# Substitutions in a minibinder against a DUF192 domain

The target is a DUF192 domain-containing protein from Pseudomonadota. The surface covered by the binder is mostly loop, with a short helical stretch alongside. It offers exposed backbone, small nonpolar side chains such as proline and alanine, and several charged groups.

Target sequence: MFRRAAIVGLYFVVVSGVADQGPRADCSSDASFWVAMKEVWVEFSAEEEKPLVLAAWIAKSPEQRARGFQGVCPGLVIERSLLFSFPAPVHANFHMTGVALPLDIVFMDVSRQVIDIQRMTLQESNQPTRYYRPNTEFYFALEAVAGRLDQLRRNPGLWRMRVSNRSH

Starting minibinder, 82 residues: EPQYMRFELLLTPRQLQLLLEFARQQPGLRVEGDRRITGENININIIIRPEPDSDDSFVIIELDKENFSFLDEFLRYKEENE

Modelled complex:
């Protein structure tokens, strides 16, 4: 028998209130759910700049996007980036609930042009959820451990992403 | 208890109209003006709040696993009709 938790309008935290749970003890080093995501190479390029190449999981389904890096152990967060792919342009919030390390996030339009980059900090227990979004709609977002995208920060709008299959 | 996921969108007035139209087409959803959409026998709950100083609306979508497809279906509907 399930308890109904929802009083709509008075209740902003419904199900994913992981702030009072110990995510490190429960983190998954076997990312079998997340590993079911296809692995890709993500390349950022700009004129007169050295390309930045990242190994990433691509999250295409609503469930894959909603889970993100939640519950993933720090080692896997360091080793892989996470590319979010939407079926149409979206203007949506991201959050850091249940995420083990600070992240950088870069947002891209339908042409894969970078439109924004932000630093996302760890979500503190007993604090309101912090949300992150760009000022416009986006088609892709990529999360990587904080610092990984520093090359893009000086002139984000110069950069364009390309995605290709990973062999091996 | 069911495991819900929360998605937060910012919608223009046109996009909000498309959300309301899309929701009216979905069996089991009740649209309450431009303020709320609730599932009668499905685990979908949507709260619509005006954003201060803007014509845009802040939309909070809460779905369980069985209803995750709602989001992508709406995004496609929005693109096709916008």
């Amino acid at each position: 028998m399930f308890r109904r938790a929802a009083i709509v309008g008075l209740y902003f935290v419904v199900v994913s209130g992981v702030a009072d749970q110990g995510p490190r003890a429960d983190c998954s080093s076997d990312a079998s759910f997340w590993v079911a995501m296809k692995e890709v190479w993500v390349e950022f390029s700009a004129e007169e700049e050295k390309p930045l190449v990242l190994a990433a999981w691509i999250a295409k389904s609503p469930e894959q996007r909603a889970r993100g890096f939640q519950g993933v152990c720090p080692g896997l967060v360091i080793e892989r980036s996470l590319l979010f792919s939407f079926p149409a342009p979206v203007h949506a919030n991201f959050h850091m609930t249940g995420v083990a390390l600070p992240l950088d996030i870069v947002f891209m339009d339908v042409s894969r042009q970078v439109i924004d980059i932000q630093r996302m900090t760890l979500q503190e227990s007993n604090q309101p959820t912090r949300y992150y979004r760009p000022n416009t709609e986006f088609y892709f977002a990529l999360e990587a451990v904080a610092g990984r995208l520093d090359q893009l920060r000086r002139n984000p709008g110069l950069w364009r992403m390309r995605v290709s299959n990973r062999s091996h | 208890e069911p495991q819900y996921m929360r998605f937060e969108l910012l919608l223009t007035p046109r996009q909000l109209q498309l959300l309301l139209e899309f929701a009216r087409q979905q069996p089991g959803l009740r649209v309450e003006g431009d303020r709320r959409i609730t599932g009668e026998n499905i685990n979908i709950n949507i709260i619509i709040r005006p954003e201060p100083d803007s014509d845009d609306s802040f939309v909070i979508i809460e779905l369980d696993k069985e209803n995750f497809s709602f989001l992508d279906e709406f995004l496609r509907y929005k693109e096709e009709n916008e």

All structures and outcomes here are computed, with each effect on binding judged from a modelled interface rather than measured.

The binder's first strand pairs with a target loop, through backbone hydrogen bonds from binder E8 and L10 to target N93 and H91, respectively. Its second helix lies across target P62, E63 and R65 and the stretch from P87 to V90. Each variant is made from the current lead, meaning the best design so far, and compared with it.

## E8T and D72E

Binder E8 hydrogen-bonds to target N93 and Y131 and rests against both. Binder D72, in the second helix, contacts target P62 and P87 and forms a salt bridge with R65. Together, E8T and D72E are predicted to destabilize the complex greatly, and no reliable binding mode emerges. Threonine may be too short, or glutamate too long, to preserve those contacts, but their effects cannot be separated.

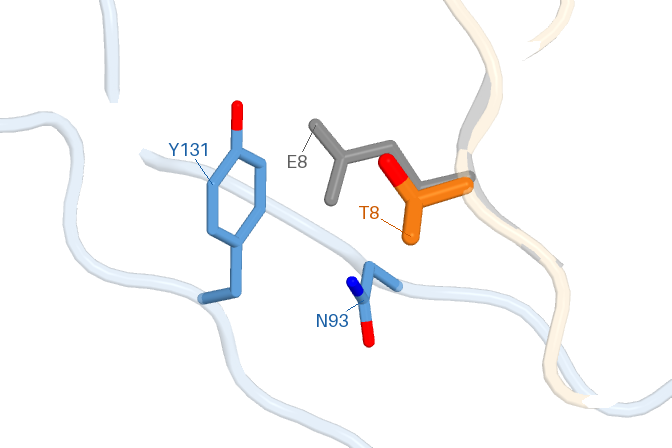
E8T laid onto the earlier pose, with the old side chain gray, the new one orange and target N93 and Y131 blue. Here and below, any dashes link polar atoms that lie close in one sampled model; some don't hold up in repeat predictions, and the text doesn't count them.

## R36K and R49W

Binder R36 and R49, in the third and fourth strands, have no consistent target partners. With lysine and tryptophan in their places, the variant scores far below the current lead and cannot be placed with confidence. The contacts do not explain this, though a disturbance of the binder's own sheet is possible.

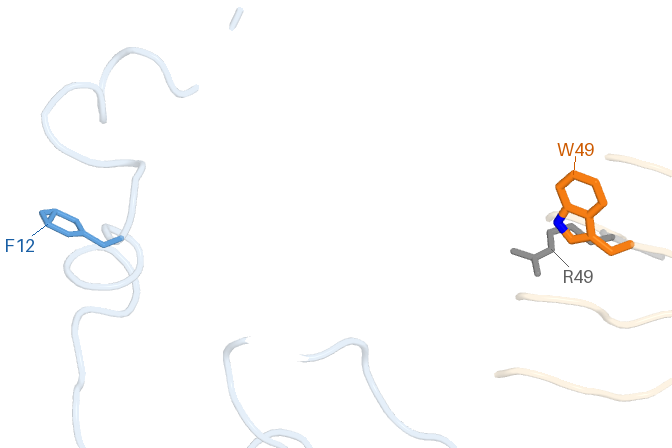
R49W, shown with target F12.

## Y4F and L10I

Y4F removes a hydroxyl from a binder loop residue with no regular target contact. L10I alters a first-strand residue that lies against target H91 and pairs with its backbone. The combination is predicted to stabilize the complex greatly and becomes the current lead.

The binder shifts, and I10 keeps both H91 interactions while also reaching target R133. F4 still has no regular partner. Isoleucine branches at its beta carbon, which favors strand geometry and may steady the pairing, although neither substitution is tested alone.

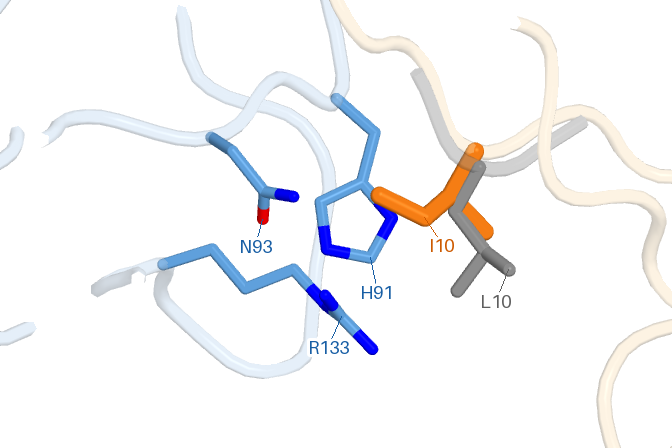
L10I with target H91, N93 and R133.

## I10V and K78L

I10V shortens the binder side chain lying against target H91 and R133. K78L replaces a second-helix lysine that forms a salt bridge with target E137 and a hydrogen bond to the backbone of P89. This variant scores far below the current lead, with no dependable placement. Valine offers less packing surface, and leucine's side chain can make neither polar interaction, so either loss could be responsible.

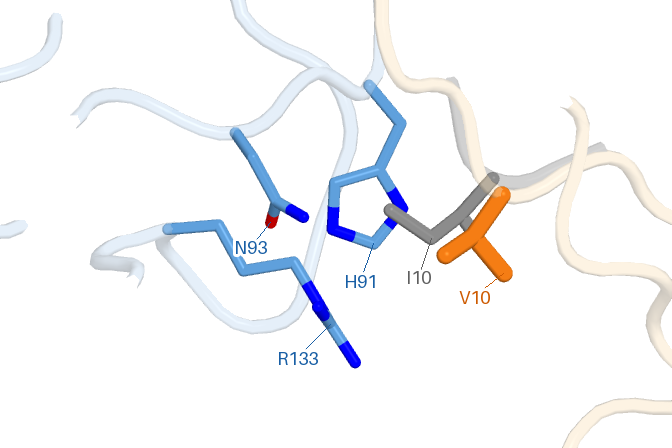
I10V laid onto the earlier pose, beside target H91, N93 and R133.

## L9R

Binder L9 sits between the two backbone-paired strand residues and contacts target A92. Arginine here is predicted to destabilize the complex severely, leaving the binder's position uncertain. A long, charged side chain probably fits poorly against alanine's methyl group, which offers nothing to compensate for burying a charge.

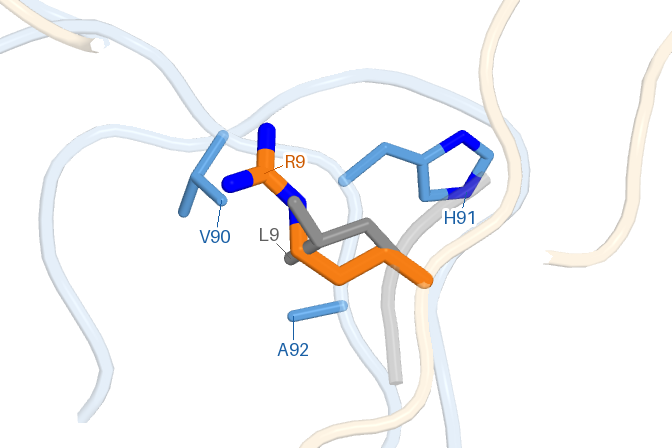
L9R laid onto the earlier pose, near target V90, H91 and A92.

## L71V

Binder L71, in the second helix, only grazes target P62 and R65. The valine variant scores about level with the current lead and is not carried forward. V71 makes no consistent target contact, suggesting that leucine's marginal contacts contribute little.

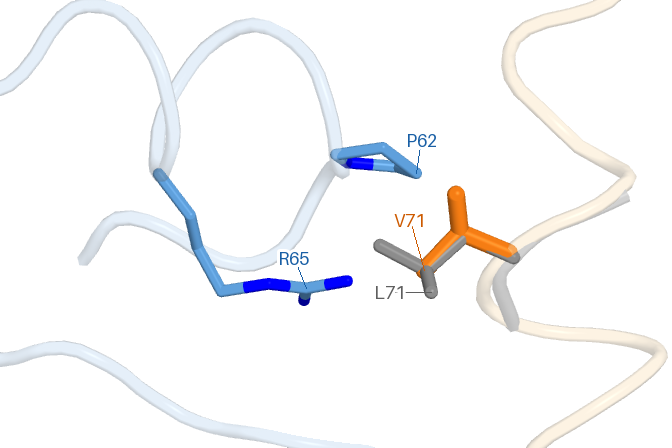
L71V with target P62 and R65.

## E8Y and K65Y

Tyrosines replace binder E8, which hydrogen-bonds to target N93 and Y131, and binder K65, a loop residue that forms a salt bridge with target E63 in the current lead. The variant scores far below that lead, and its docking is unresolved. Each substitution trades a charge for a bulky ring, so either could disrupt a polar contact.

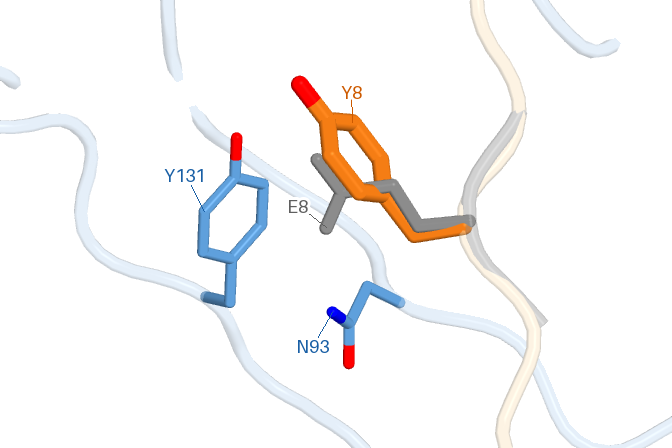
E8Y laid onto the earlier pose, beside target N93 and Y131.

## Q15Y and K65H

Binder Q15, in the first helix, hydrogen-bonds to target E137, while binder K65 pairs with target E63. Changing them to tyrosine and histidine is predicted to destabilize the complex sharply, with no trustworthy arrangement to inspect. Tyrosine may not reproduce glutamine's hydrogen-bond geometry, and the shorter, mostly neutral histidine is a poor salt-bridge partner. Their separate effects remain unknown.

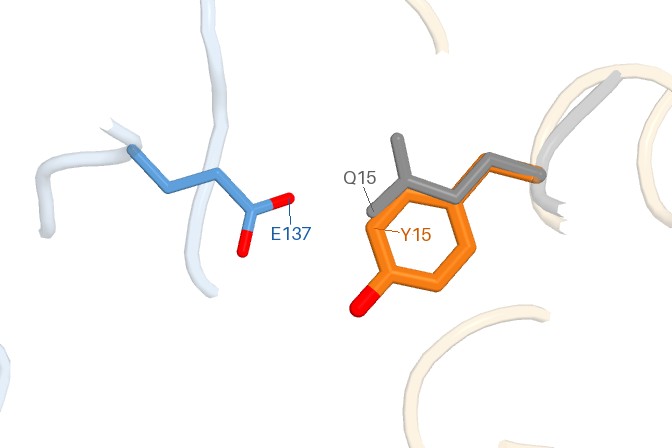
Q15Y laid onto the earlier pose, next to target E137.

## K78L

Here the only substitution removes the binder lysine that engages target E137 and the P89 backbone. The variant scores far below the current lead and lacks a reliable placement. The likely cause is loss of the amino group that serves both partners. K78L alone is thus enough to account for the outcome of the I10V and K78L pair, leaving valine's effect open.

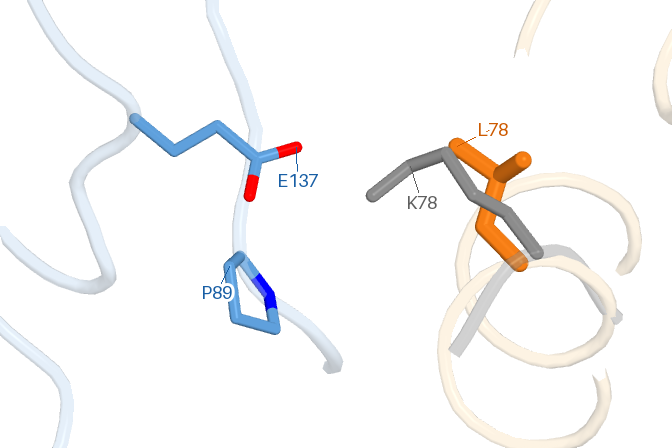
K78L laid onto the earlier pose, with target P89 and E137.

## F58L

Binder F58, in the fifth strand, just brushes target N93. With leucine there, the variant scores above the current lead and replaces it. L58 makes the same faint contact, so the interface offers no clear explanation. The smaller side chain may simply fit better within the binder.

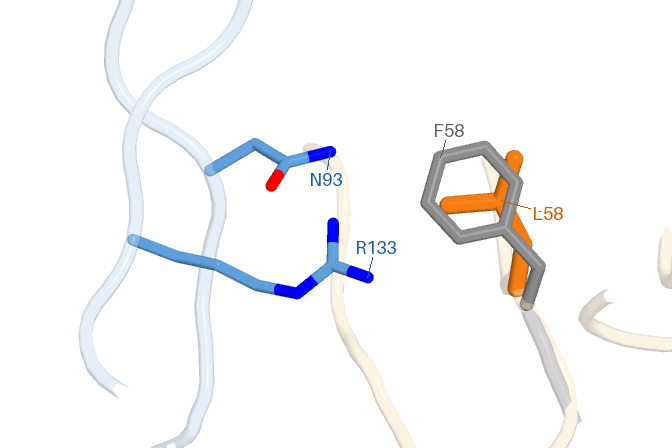
F58L with target N93 and R133.

## I10M

Methionine replaces binder I10, which pairs with the backbone of target H91 and lies against H91 and R133. The substitution is predicted to destabilize the complex greatly, although M10 retains all those interactions. Contacts alone therefore do not explain the outcome. Methionine, like the original leucine, lacks beta branching, which is consistent with isoleucine's shape helping to hold the strand.

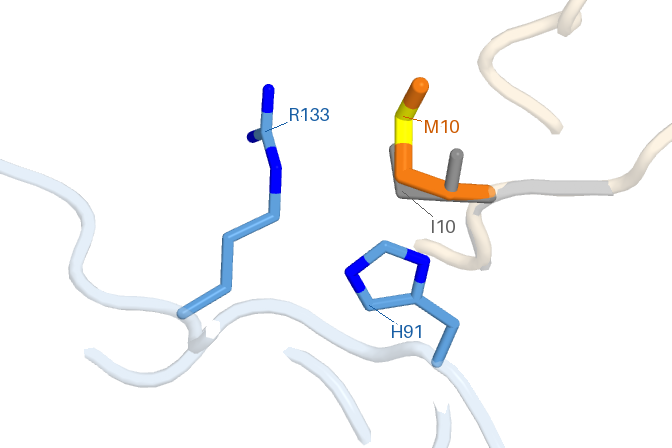
I10M with target H91 and R133, the old binder laid onto the new pose.

## L71V with L58 present

In the current lead, binder L71 makes only glancing contact with target P62. Shortening it to valine leaves predicted stability about unchanged, so leucine stays. The binder shifts and V71 has no steady partner, again suggesting that this contact matters little.

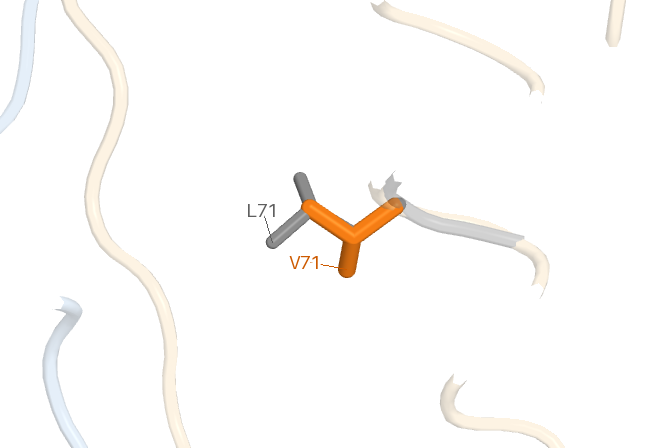
L71V with the old binder laid onto the new pose and no target residue close enough to draw.

## E8Y

Tyrosine replaces binder E8, the partner of target N93 and Y131, this time with binder K65 intact. The variant scores far below the current lead, and no convincing binding mode appears. E8Y could therefore explain the earlier double-tyrosine result without K65Y. Since the threonine-containing variant also fares poorly, this site may need glutamate's combination of reach and hydrogen-bond acceptors.

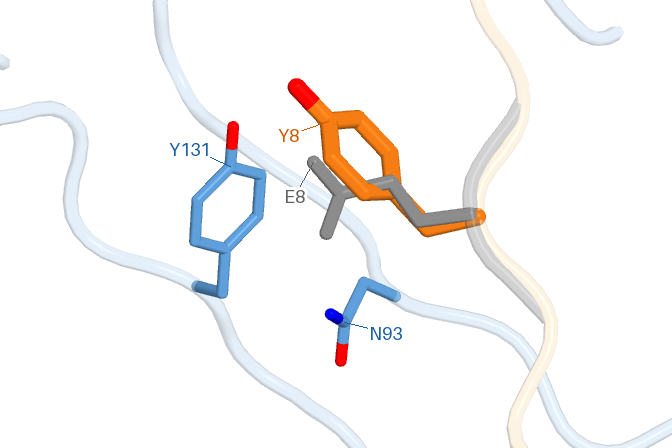
The single substitution E8Y laid onto the earlier pose, with target N93 and Y131.

## M5F

Binder M5, in the first strand, rests against A66 in the target's helix. Phenylalanine here is predicted to stabilize the complex, and this variant becomes the current lead. The binder shifts, leaving F5 only lightly touching A66, so added contact does not explain the gain. The more rigid ring might instead help seat the strand.

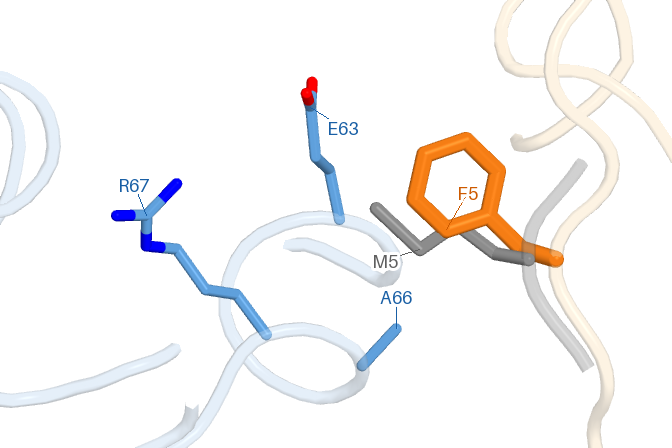
M5F with target E63, A66 and R67.

## L71V with F5 and L58 present

Binder L71 still only skims target P62. The valine variant scores about the same as the current lead and is not kept. The binder's position shifts and V71 has no lasting target contact, in keeping with a peripheral site that accepts either side chain.

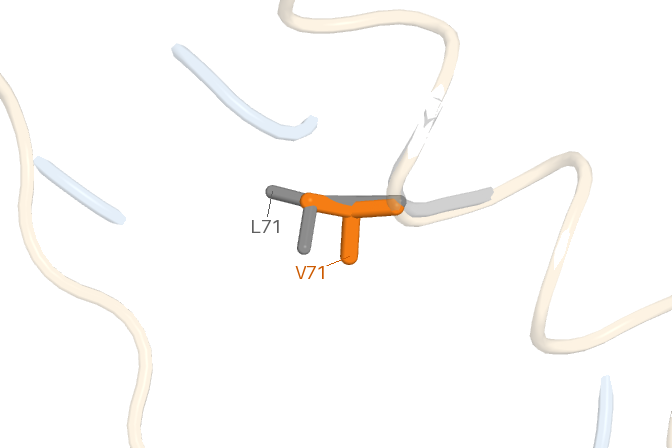
L71V, with the old binder laid onto the new pose and no target residue near enough to show.

## The best design

The best design carries Y4F, M5F, L10I and F58L. It scores far above the start, and its interface is predicted with confidence.

Final sequence: EPQFFRFELILTPRQLQLLLEFARQQPGLRVEGDRRITGENININIIIRPEPDSDDSLVIIELDKENFSFLDEFLRYKEENE

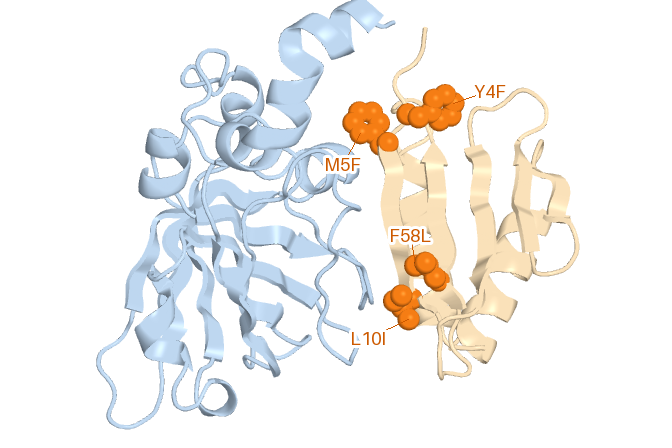
The whole final complex, with the target pale blue, the binder pale orange and side chains that differ from the start as orange spheres.

## What this target wants from a binder

The predictions favor a binder strand paired with the backbone of target H91 and N93. Along it, they favor glutamate at position 8 for target N93 and Y131, leucine at 9 against A92, and isoleucine at 10 against H91 and R133. Binder F7 covers target A66. Phenylalanine at 5 and leucine at 58 are preferred despite little direct contact.

On the second helix, the predictions favor lysine at 78 for target E137 and the P89 backbone. Binder F68, D72, L75, R76 and E79 cover the proline-rich surface, with D72 also pairing with target R65, though none is tested alone. Position 71 accepts leucine or valine.

The clearest substitutions to avoid are E8Y, L9R, I10M and K78L, each predicted to destabilize the complex greatly by itself. The pairs E8T with D72E, R36K with R49W, and Q15Y with K65H are also strongly disfavored, though the blame cannot be assigned within any pair.